# Mutating a minibinder against a DUF4404 family protein

The target was a DUF4404 family protein from Gammaproteobacteria.

Target sequence, possibly one domain of the protein: MSNKEIRELLARLQNEIQKTELDDDTLAAVRELDTDIDDLLDPEGHRAETDTVLEKARELETNFATEHPTIERFLREVIDVLVRMGI

Starting binder: SEYAEQKALIKEILKTADKIIAILKELIILDPENAEKYEKLLKEHKDIAYEYKKQRAGGPSMSVEEYRKKLEELKKTAKELEKKLAEVKAANA

All structures and outcomes here came from model predictions, not from experiments.

## 1. R56P

If R56P was made, the binder was predicted to bind far worse than the starting design. R56, on the binder's second helix, had formed a salt bridge with target E32, despite lying near the like charge of target K56. The mutant could not be placed reliably on the target. Proline removes the charge and tends to break helices, and either could have been responsible.

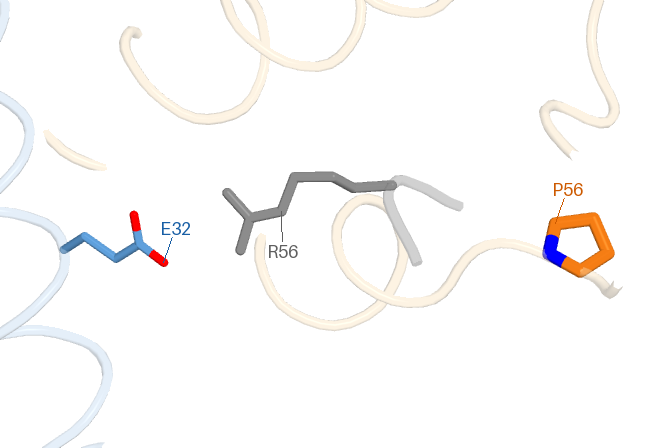
R56P laid onto the earlier pose near target E32, with the old side chain gray, the new one orange and the target blue. In every panel, a dashed line is a polar contact in that particular model; the description keeps to bonds found in a majority of the models.

## 2. K53Y

The bottom line on K53Y was much poorer predicted binding. Binder K53, also on helix 2, had paired with target D36 and D39, and with tyrosine no dependable complex emerged. A bulky ring may have fitted badly among these carboxylates, so this did not show that the salt bridges themselves were essential.

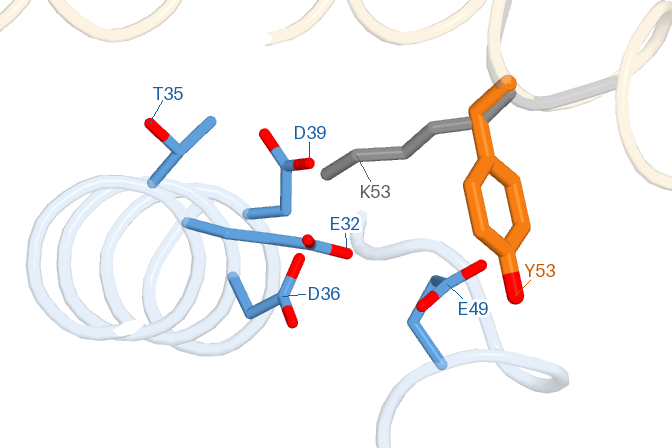
K53Y laid onto the earlier pose, with target E32, T35, D36, D39 and E49.

## 3. K19R/K89Y

The K19R/K89Y mutant was expected to bind far more weakly than the starting design. Binder K19 on helix 1 had rested against target R31, while K89 on helix 3 had only grazed target Q18. The binding mode became uncertain. A larger cationic group beside target R31 may have been unwelcome, but neither mutation was tested alone.

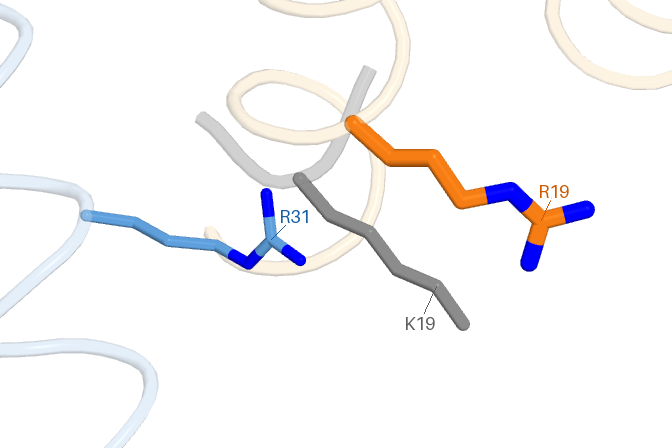
K19R beside target R31.

## 4. K15H/R56V

When K15H/R56V was modeled, the complex was strongly destabilized. Binder K15 on helix 1 had lain against target A28, and the mutant found no convincing placement. Like proline, valine at binder position 56 could not supply the salt bridge to target E32. That suggested a shared cause, although the histidine may also have contributed.

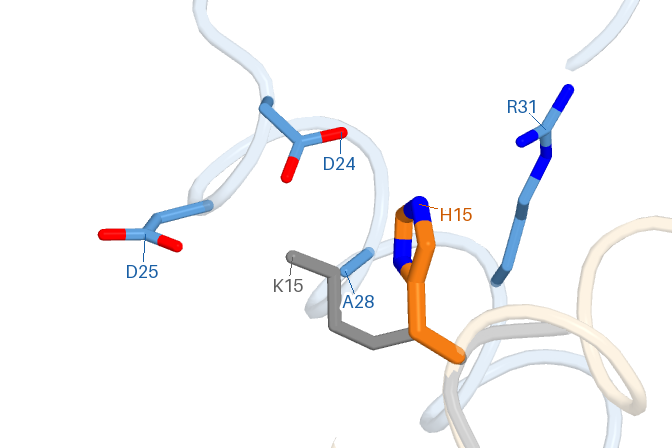
K15H laid onto the earlier pose, with target D24, D25, A28 and R31.

## 5. Y50T

With Y50T in place, the binder was predicted to bind far worse. Binder Y50 on helix 2 had packed against target H46. Threonine kept that contact and added a hydrogen bond to target D39, while binder D18 gained packing against target T35. These contacts did not explain the loss.

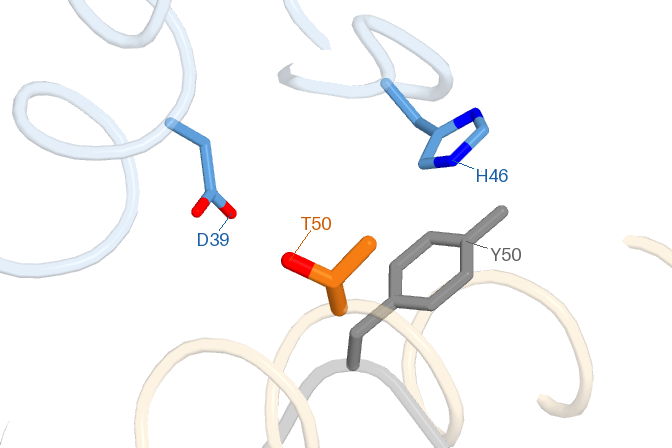
Y50T with target D39 and H46.

## 6. K46N

For K46N, the computed verdict was much poorer binding. Binder K46 on helix 2 had both leaned on target D38 and formed a salt bridge with it, and the mutant had no well-defined position. Asparagine, being shorter and neutral, probably could replace neither the reach nor the charge.

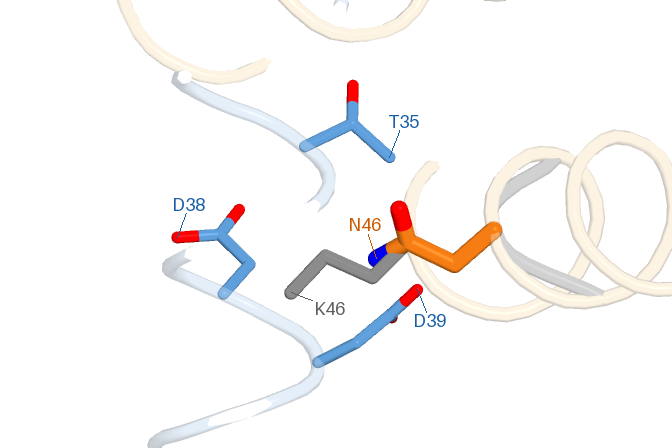
K46N laid onto the earlier pose, with target T35, D38 and D39.

## 7. Y50N

The Y50N mutant was expected to show far weaker binding than the best design so far, still the starting one. Without the ring that had met target H46, the binder did not dock reliably. Two small polar replacements had now fared badly, suggesting that this position needed tyrosine's size or aromatic surface.

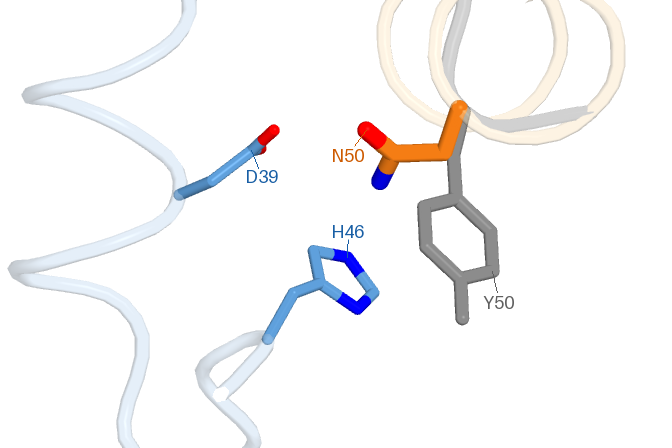
Y50N laid onto the earlier pose, with target D39 and H46.

## 8. K15L/D18S

Modeling K15L/D18S left the complex greatly destabilized. Binder D18 on helix 1 had touched target R31 and E32 and hydrogen-bonded to T35, with its charge close to that of E32. No trustworthy arrangement remained. Serine may have offered too little packing surface, but its effect could not be separated from that of replacing binder K15 beside target A28.

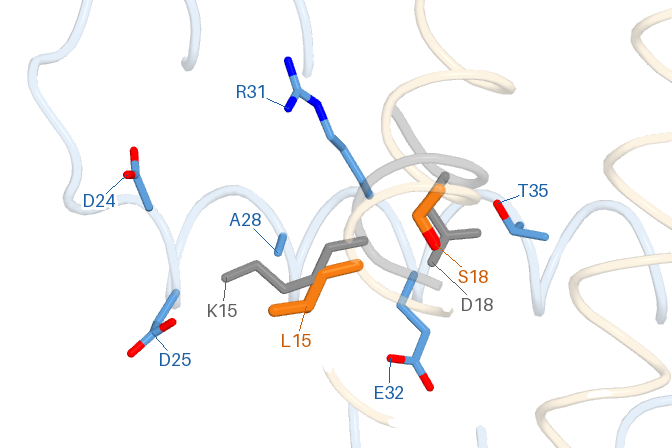
D18S and K15L with target D24, D25, A28, R31, E32 and T35.

## 9. M62E

If M62E was made, the binder was predicted to bind better. Position 62 lay in a binder loop, and neither methionine nor glutamate made lasting contact with the target, so the contacts offered no explanation. M62E was carried forward in the best design so far.

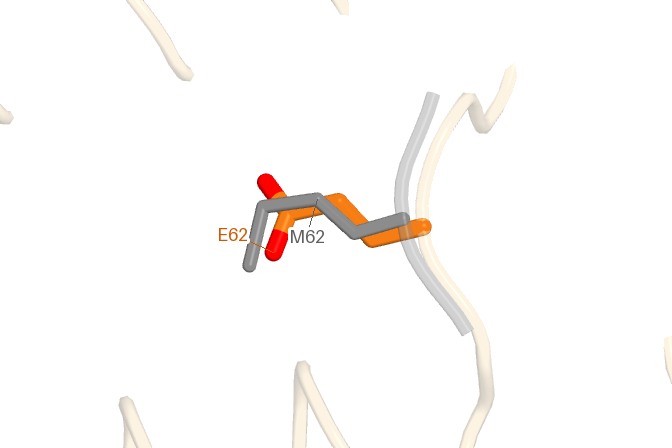
M62E, with no target residue near enough to draw.

## 10. D18F/A57E

The bottom line on D18F/A57E was improved predicted binding over the M62E design, and both mutations were kept. Binder F18 lay across target R31, E32 and T35, giving up aspartate's hydrogen bond but removing a negative charge beside E32. The ring plausibly suited this patch because even charged side chains have nonpolar stems to pack against.

Elsewhere, binder A22 gained contact with target R31, Y50 a hydrogen bond to target D36, and K53 a salt bridge to target E32, while K15 lost one to target D24. Binder position 57, on helix 2, made no persistent contact before or after. F18 was thus the likelier contributor, though this mutant did not isolate it.

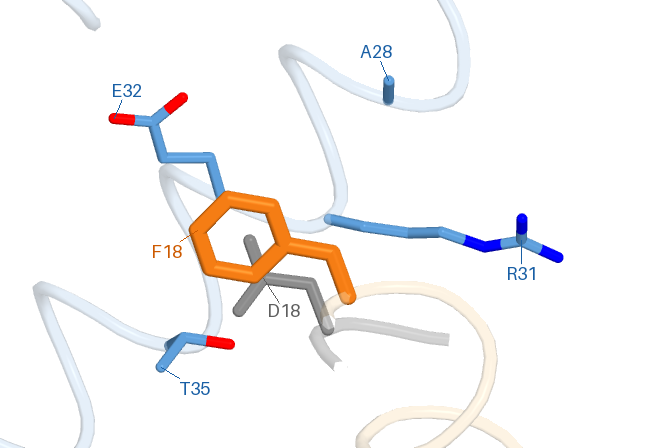
D18F with target A28, R31, E32 and T35.

## 11. F18L

The F18L mutant was expected to bind far more weakly than the best design so far. Leucine kept none of the ring's contacts with target R31, E32 and T35, and the binder shifted. Binder K15 lost its packing against target D25, Y50 its hydrogen bond to target D36, and K53 its salt bridge to target E32. Hydrophobicity alone was apparently not enough, and the broad, flat ring may have helped seat both helices.

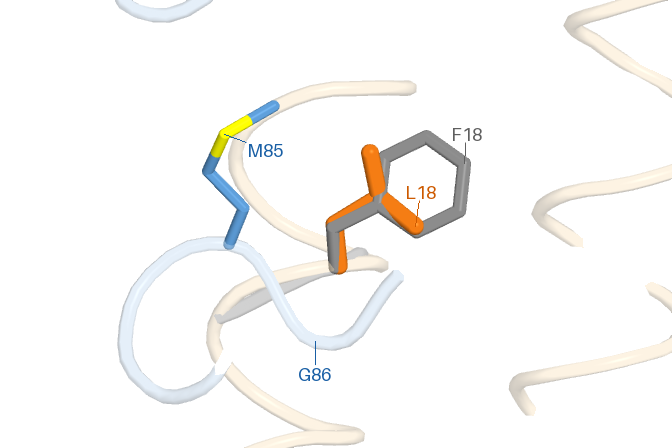
F18L with the old binder laid onto the new pose, showing target M85 and G86.

## 12. K53A

When K53A was modeled, the stability of the complex was essentially unaffected, and the mutation was not kept. Binder K53 had packed against target E32 and formed salt bridges with E32 and D36, whereas alanine made no consistent contact. Relief of repulsion from target K56 may have offset the loss, and salt bridges often yield little once the cost of shedding water is paid. The earlier trouble with tyrosine therefore looked more like a matter of bulk, although the background differed.

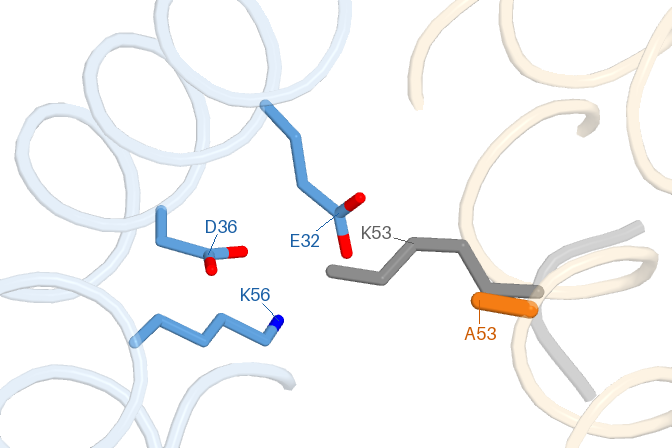
K53A with target E32, D36 and K56.

## 13. K7M/F18L

With K7M/F18L, the binder was predicted to bind far worse. Binder K7 on helix 1 had made no regular contact with the target, whereas F18 had covered target R31, E32 and T35. The mutant's placement was uncertain. Since F18L alone had been so damaging, losing the ring was probably explanation enough.

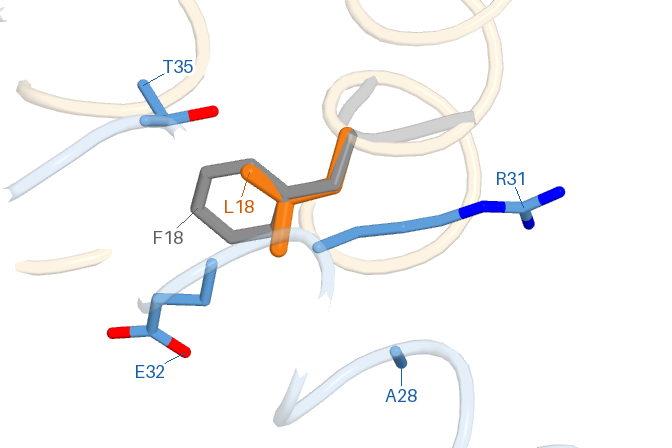
F18L laid onto the earlier pose, with target A28, R31, E32 and T35.

## 14. F18V

For F18V, the prediction came down to much poorer binding. No credible binding mode remained. Valine is short, branched near the backbone and less suited to helices, and it presumably could not span target R31, E32 and T35 as phenylalanine had.

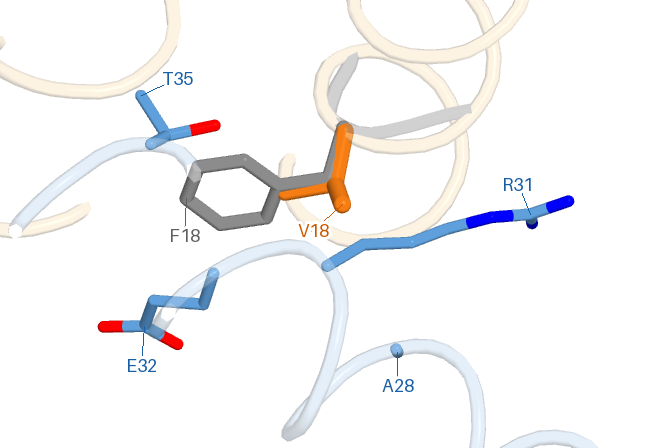
F18V laid onto the earlier pose, with target A28, R31, E32 and T35.

## 15. F18Q/K53Y

The F18Q/K53Y mutant was expected to show far weaker binding than the best design so far. Binder Q18 still met target R31 and E32 and hydrogen-bonded to T35, but binder Y53 only brushed target E32, without lysine's salt bridges. Binder K15 also lost its packing against target D25, and Y50 its hydrogen bond to target D36. Either mutation could have done the harm, since replacing F18 and introducing Y53 had each been costly before.

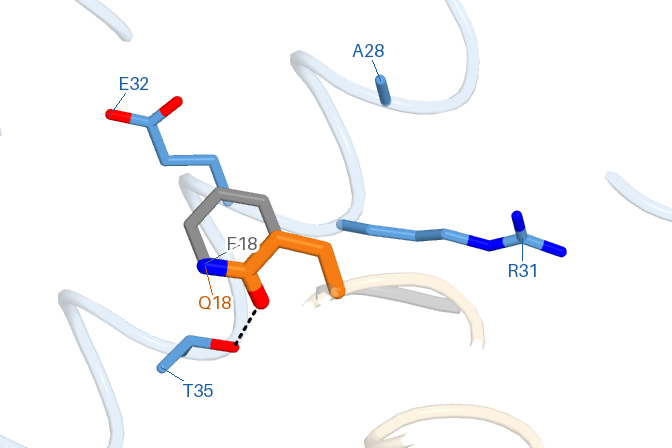
F18Q with target A28, R31, E32 and T35.

## 16. K7M

Modeling K7M left the complex about as stable as before, and the mutation was not kept. Neither lysine nor methionine steadily engaged the target. This supported F18L as the source of the loss in K7M/F18L.

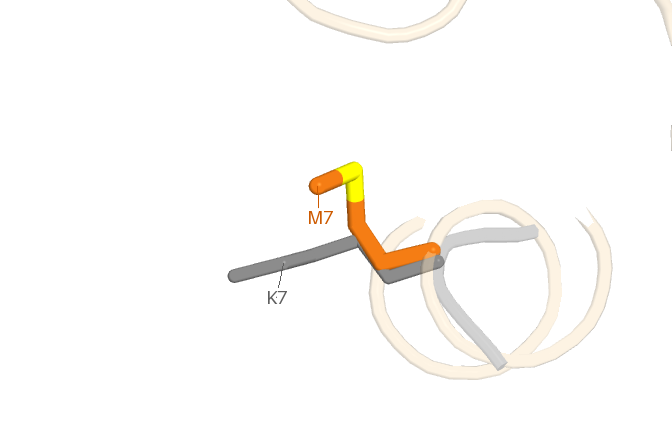
K7M, with no target residue near enough to draw.

## What the target wanted from a binder

The best design overall carried D18F/A57E/M62E. It was predicted to bind far better than the start, with a confidently modeled interface.

Final binder: SEYAEQKALIKEILKTAFKIIAILKELIILDPENAEKYEKLLKEHKDIAYEYKKQREGGPSESVEEYRKKLEELKKTAKELEKKLAEVKAANA

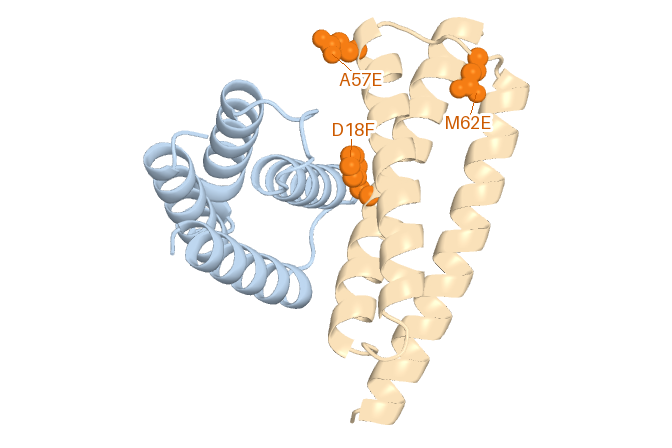
The whole final complex, with the target pale blue, the binder pale orange and the D18F, A57E and M62E side chains as orange spheres.

The predictions favored phenylalanine at binder position 18, lying across target R31, E32 and T35, with binder K19 and A22 also against R31. They likewise favored tyrosine at binder position 50, which in the final model hydrogen-bonded to target D36 and rested against D39 and R47.

Around these rings, long cationic side chains matched a largely acidic helical surface. Binder K11 and K15 paired with target D25, K25 with target D34 and D38, K46 with target D38, and R56 with target E32. Binder D47 made the reverse pairing with target R47. Among these, K46 had the clearest support from mutation, followed by R56. Binder K53 tolerated alanine despite its salt bridges, while M62E helped for reasons the contacts did not reveal.

The predictions argued against leucine or valine at binder position 18, small polar residues at 50, asparagine at 46, tyrosine at 53 and proline at 56.